Antibody Fv variants against plasmid maintenance system killer protein

Target, plasmid maintenance system killer protein: MIKSWKHKGLQRFFETGSASGVNPNHVKRLRMRLQVIDQAEIIDDINLAGYRLHQLQGDRADTWSVSVSGNWRITFEFRDGDAYILNYEDYH

Starting Fv, numbered sequentially along each chain: VH: QVQLVQSGAEVKKPGASVKVSCKASGYTFTDGTMNWVRQATGQGLEWMGWILPGKGDTGYAQKFQGRVTMTRNTSISTAYMELSSLRSEDTAVYYCARNSFDTDDDDLDYWGQGTTVTVSS VL: QSVLTQPPSVSAAPGQKVTISCSGSSSIIDRYKISWYQQLPGTAPKLLIYDNNKRPSGIPDRFSGSKSGTSATLGITGLQTGDEADYYCGTVLMSGRFYNVFGGGTKLTVL

All structures and outcomes here are computed from models of the binding interface, not measured.

1. Heavy S100T and T103N with light R31S and S95R are expected to enhance affinity, and this variant becomes the parent. Heavy Thr100 and Asn103 keep their backbone hydrogen bonds to target Lys28, and the asparagine adds one through its side chain. Light Ser31 gives up the arginine's packing on target Ala19 and Ser20, light position 95 stays peripheral, and heavy Thr58 loses its bond to target Gln39. The extra bond to the lysine may help, but no mutation is isolated.

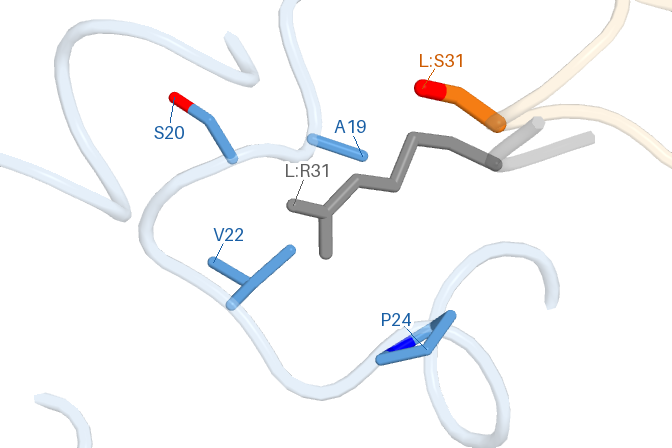
Light R31S near target Ala19, Ser20, Val22 and Pro24, with the old side chain gray, the new one orange and target residues blue. In every panel, a dashed line is a polar contact in that particular model; a bond that most other predictions lack is treated as absent in the text.

2. Heavy D57M and N103F with light F98H give a predicted gain and are carried forward. Heavy Asp57 packs only on target Gln39, whereas methionine also reaches Val36, Ala40 and Asp45. A flexible, uncharged side chain plausibly suits this partly hydrophobic, partly acidic patch. Heavy Phe103 loses its hold on target Lys28, as do heavy Asn99 and Thr100, but light Lys33 and Asp51 engage that lysine instead. Light His98 lets go of target Gln35, while heavy Thr58 regains its bond.

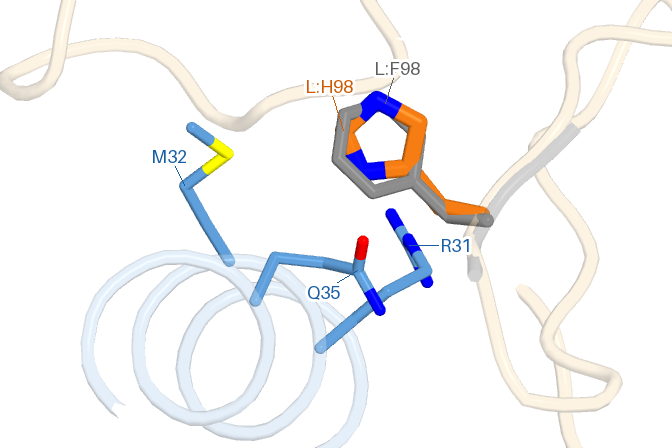
Light F98H beside target Arg31, Met32 and Gln35.

3. Heavy L52H with light S31G is predicted to be severely damaging. In the parent, heavy Leu52 only grazes target Val36 and Leu48, and light Ser31 is similarly marginal near target Ala19, Pro24 and Val27. The variant cannot be placed reliably on the target, so there are no new contacts to interpret. A polar histidine may sit poorly by those hydrophobic neighbours, though that is conjecture.

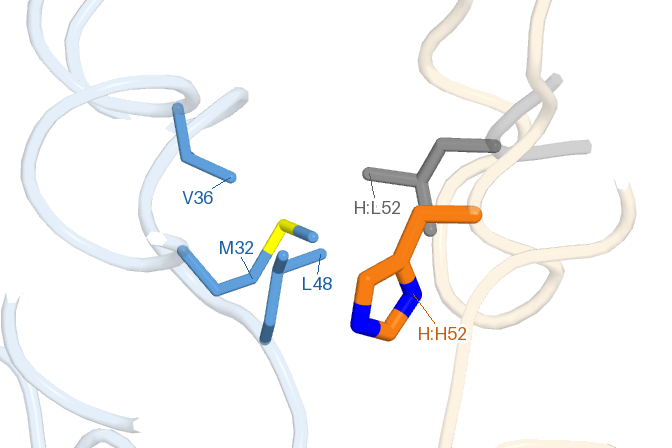
Heavy L52H with target Met32, Val36 and Leu48.

4. Heavy K55T with light S31G is expected to reduce affinity. Heavy Lys55 rests against target Asp45, which the shorter, neutral threonine hardly reaches. Light position 31 makes only faint contact either way. Losing a long, positive side chain beside an acid is a reasonable explanation, although the glycine may contribute. Since this variant keeps a modelled interface with Gly31, the histidine becomes the likelier culprit in trial 3.

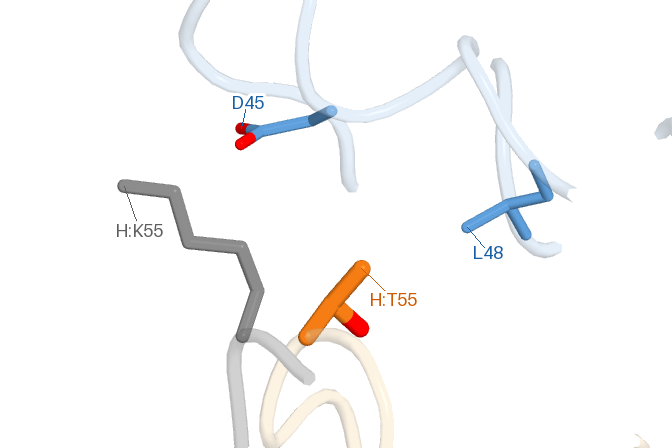
Heavy K55T next to target Asp45 and Leu48.

5. Heavy M57H and light Y32F produce a large predicted loss. The histidine keeps target Val36 and Asp45, even bonding to the latter's backbone, but drops the packing on Gln39 and Ala40. Light Phe32 lies against target Phe13, Gly17 and Val27, yet lacks the hydroxyl that bonds to the Gly17 backbone. The salt bridge from light Asp51 to target Lys28 also disappears as heavy Asn99 and Thr100 return to that lysine. Either mutation could be responsible.

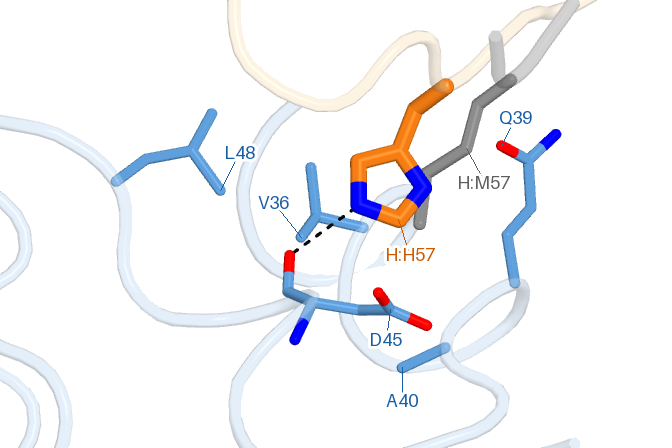
Heavy M57H among target Val36, Gln39, Ala40, Asp45 and Leu48.

6. Light R95S and H98F, both returns to the starting residues, are predicted to be advantageous and enter the parent. Light Phe98 keeps the histidine's packing on target Arg31 and Met32 and extends it to Gln35. Light position 95 merely brushes target Phe14 and Glu15 before and after. The contacts therefore point to the phenyl ring covering the target helix more fully, though the two mutations are not separated.

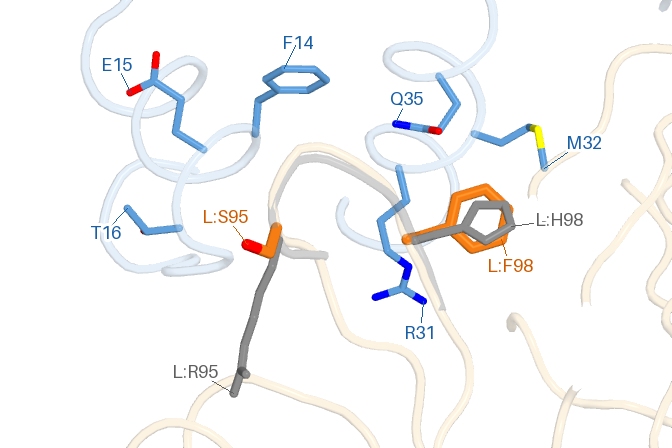
Light H98F and R95S with target Phe14, Glu15, Arg31, Met32 and Gln35.

7. Heavy T58H with light M94E is a predicted loss. Heavy position 58 bonds to target Gln39 through its backbone, and histidine preserves that. Light Glu94 retains the backbone bond to target Gly17 and packing on Phe13 and Arg31, but loses methionine's contact with Phe14. A carboxylate is probably a poor match for this aromatic patch. Elsewhere, heavy Lys55 trades its contacts with target Asp44 and Leu48 for a salt bridge to Asp45.

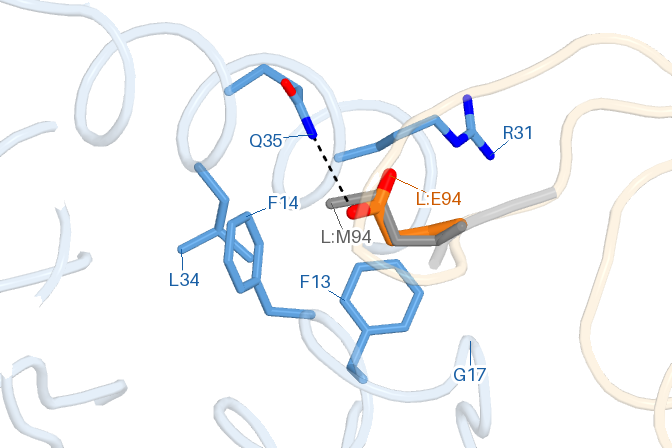
Light M94E near target Phe13, Phe14, Gly17 and Arg31.

8. Heavy L52W and M57A are expected to reduce affinity. Alanine retains only target Gln39, giving up Val36 and Asp45. The tryptophan packs on target Val36 and Gln39 in place of leucine's contact with Leu48, and heavy Lys55 again shifts its salt bridge from target Asp44 to Asp45. Added bulk at a neighbouring position apparently does not replace the methionine's reach.

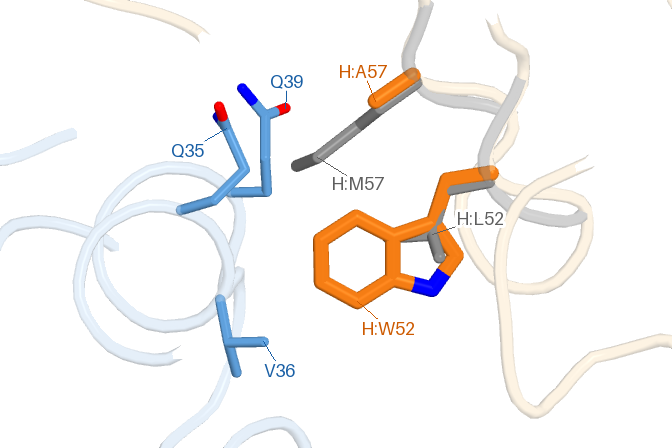
Heavy M57A and L52W by target Gln35, Val36 and Gln39, with the old binder laid onto the new pose.

9. Heavy D106T and D107F with light S31L and Y32T are predicted to be highly damaging. None of the new residues keeps a stable contact with the target. Heavy Asp106's salt bridge to target Arg31 and its packing on Lys28 are gone, along with light Tyr32's bond to the backbone of target Gly17. The other two positions contribute little contact in the parent, so these lost polar interactions are the likelier cause.

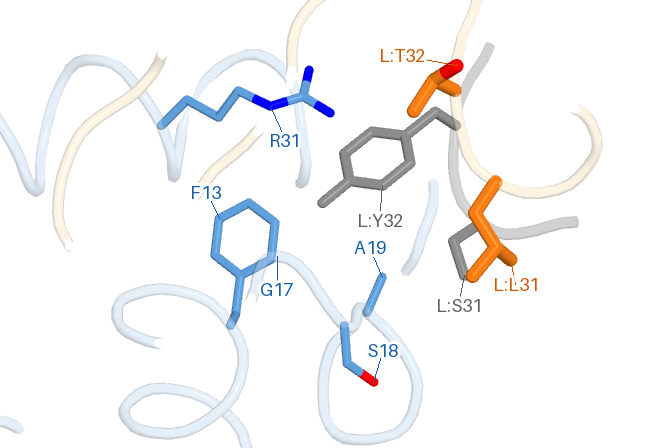
Light Y32T and S31L near target Phe13, Gly17, Ser18, Ala19 and Arg31.

10. Light D30G, Y32N, R97Q and F98Y are predicted to be tolerated, with no clear change, and the parent stays. Light Asn32 swaps the tyrosine's contacts with target Gly17 for a hydrogen bond to target Arg31. Light Tyr98 preserves the ring's packing and adds a backbone bond to target Gln35, while light positions 30 and 97 make little or no contact. Light Met94 loses target Phe13. A flat result can mean either neutral mutations or effects that cancel.

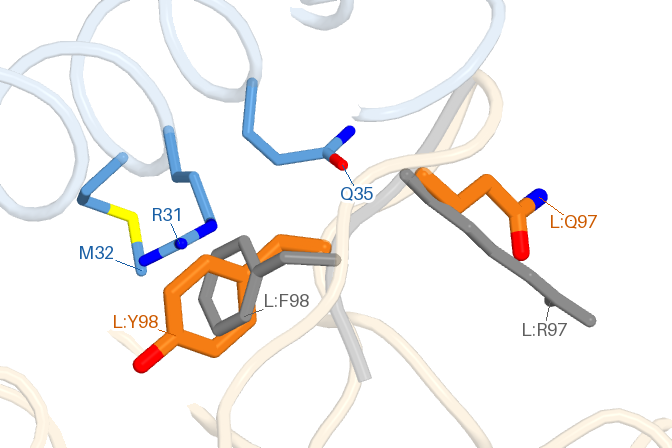
Light F98Y and R97Q beside target Arg31, Met32 and Gln35.

11. Heavy T58V and D106N with light D51S and S95K come out as a predicted loss. Two salt bridges vanish: heavy Asp106 to target Arg31, and light Asp51 to target Lys28. Heavy Val58 keeps the backbone bond to target Gln39, and light Lys95 remains at the fringe. Asparagine is close to aspartate in shape, so its failure to hold contact suggests that charge matters along this basic stretch of helix.

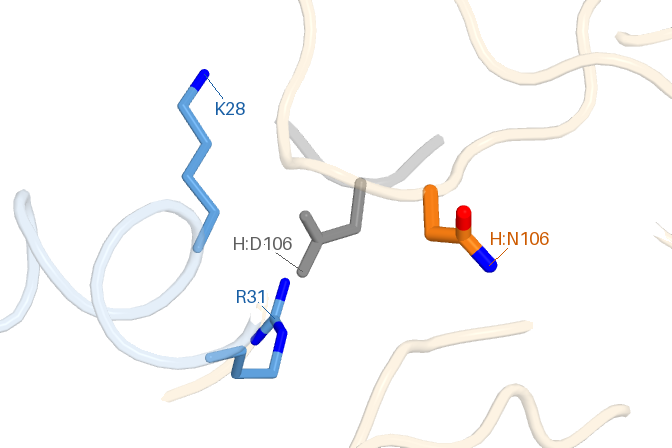
Heavy D106N with target Lys28 and Arg31.

12. Light Y32N alone is expected to enhance affinity and is carried forward. The asparagine again bonds to target Arg31 in place of tyrosine's contacts with Gly17. Light Ser31 now bonds to the backbone of target Ala19, and heavy Phe101 gains packing on target Leu48. The compact amide may let the loop settle closer while still reaching a partner, which threonine does not manage in trial 9. The result also suggests that the other mutations in trial 10 together offset this benefit.

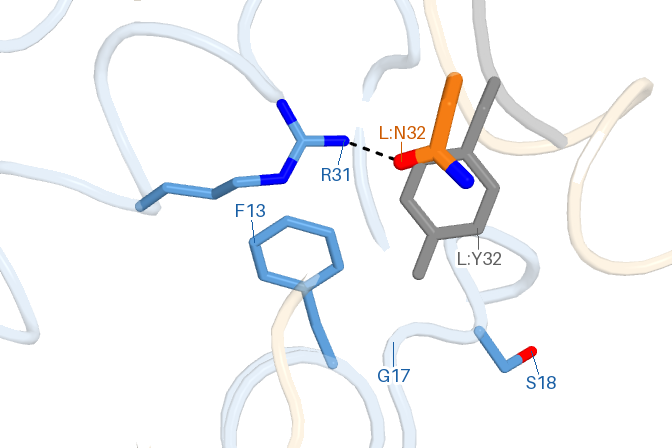
Light Y32N among target Phe13, Gly17, Ser18 and Arg31.

13. Heavy F101W with light S31A, K33I and G96L is expected to reduce affinity sharply. Light Ile33 loses lysine's hydrogen bond to target Asn25 and its close packing on Val27 and Lys28. Light Leu96 loses the backbone pairing with target Phe14, perhaps because that loop shape needs glycine. Heavy Trp101 meets target Met32 instead of Leu48, and heavy Lys55 and Thr58 lose hydrogen bonds too. New contacts from light Ala31 to target Thr16 and Ser18 evidently do not compensate.

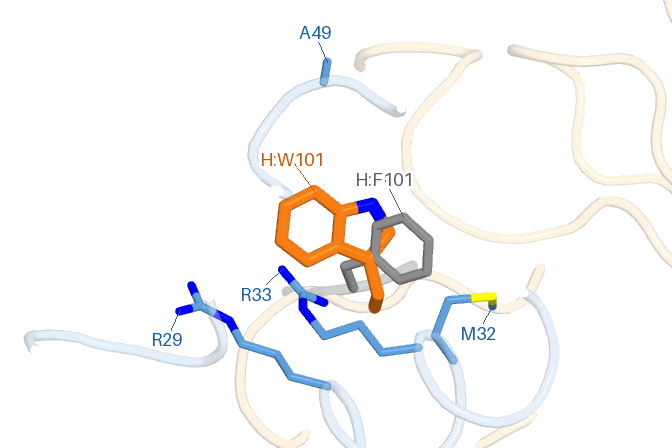
Heavy F101W near target Arg29, Met32, Arg33 and Ala49, with the old binder laid onto the new pose.

14. Heavy F103N leaves predicted affinity essentially unchanged and is not kept. Phenylalanine has no lasting contact here, whereas asparagine makes a backbone bond to target Lys28, and heavy Asn99 and Thr100 bond to that lysine again. In exchange, heavy Lys55, heavy Phe101 and light Lys33 lose contacts with target Asp45, Leu48 and Asn25, respectively. The two arrangements seem to be of similar value.

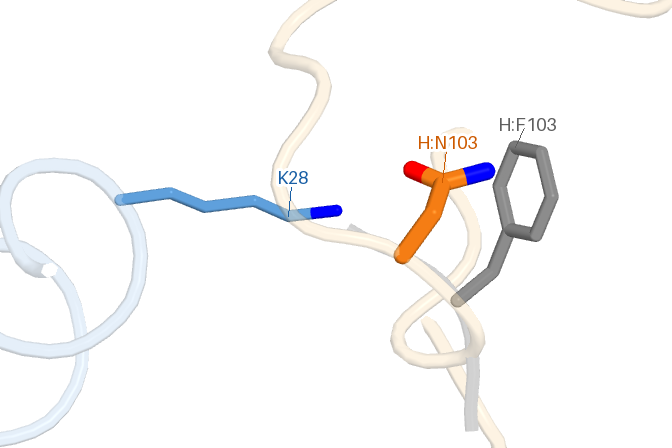
Heavy F103N beside target Lys28.

15. Light M94S brings a large predicted loss. Serine bonds to the backbone of target Phe14, but gives up methionine's packing on Phe14 and Arg31 and its backbone pairing with Gly17. Light Ser31 and Asn32 also lose their hydrogen bonds, while light Gly96 and Phe98 find new contacts. Together with trial 7, this suggests that a long, nonpolar side chain here anchors the surrounding light-chain loops.

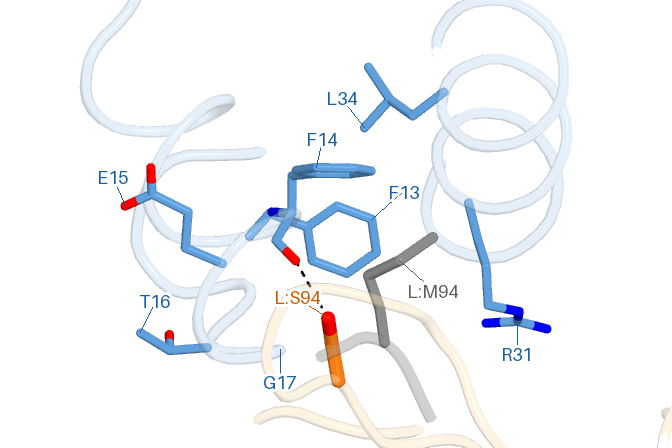
Light M94S near target Phe13, Phe14, Glu15, Gly17 and Arg31.

The best design is the variant from trial 12, a large predicted gain over the start. It carries heavy D57M, S100T and T103F with light R31S and Y32N, and its interface is modelled with confidence.

Its sequence: VH: QVQLVQSGAEVKKPGASVKVSCKASGYTFTDGTMNWVRQATGQGLEWMGWILPGKGMTGYAQKFQGRVTMTRNTSISTAYMELSSLRSEDTAVYYCARNTFDFDDDDLDYWGQGTTVTVSS VL: QSVLTQPPSVSAAPGQKVTISCSGSSSIIDSNKISWYQQLPGTAPKLLIYDNNKRPSGIPDRFSGSKSGTSATLGITGLQTGDEADYYCGTVLMSGRFYNVFGGGTKLTVL

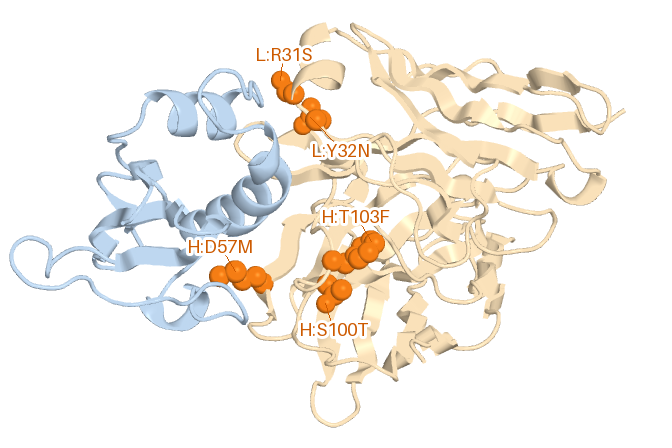
The whole final complex, with the target pale blue, the binder pale orange and side chains that differ from the start as orange spheres.

The predictions favor a binder that combines nonpolar packing with well-placed polar partners along the target helix from Pro24 to Gln39 and its flanking regions. Single mutations give the firmest evidence: methionine at light 94 against target Phe14 and Arg31, and asparagine at light 32 bonding to that same arginine. Combined mutations support phenylalanine at light 98 across target Arg31, Met32 and Gln35, with tyrosine apparently tolerated, and a long, uncharged methionine at heavy 57 over target Val36, Gln39, Ala40 and Asp45.

The models also favor matching the target's charges, with heavy Lys55 facing target Asp44 and Asp45, and light Asp51 facing target Lys28. Light Lys33 and Gly96 look worth keeping, as does heavy Asp106, although it is not among the final design's main contacts. Heavy 103 accepts either phenylalanine or asparagine. The predictions argue most clearly against a small polar residue at light 94. Less directly, they disfavor an acid there, removing the aspartates near the target's basic residues, histidine or alanine at heavy 57, a ring at heavy 52, and extra bulk at heavy 101 or light 96.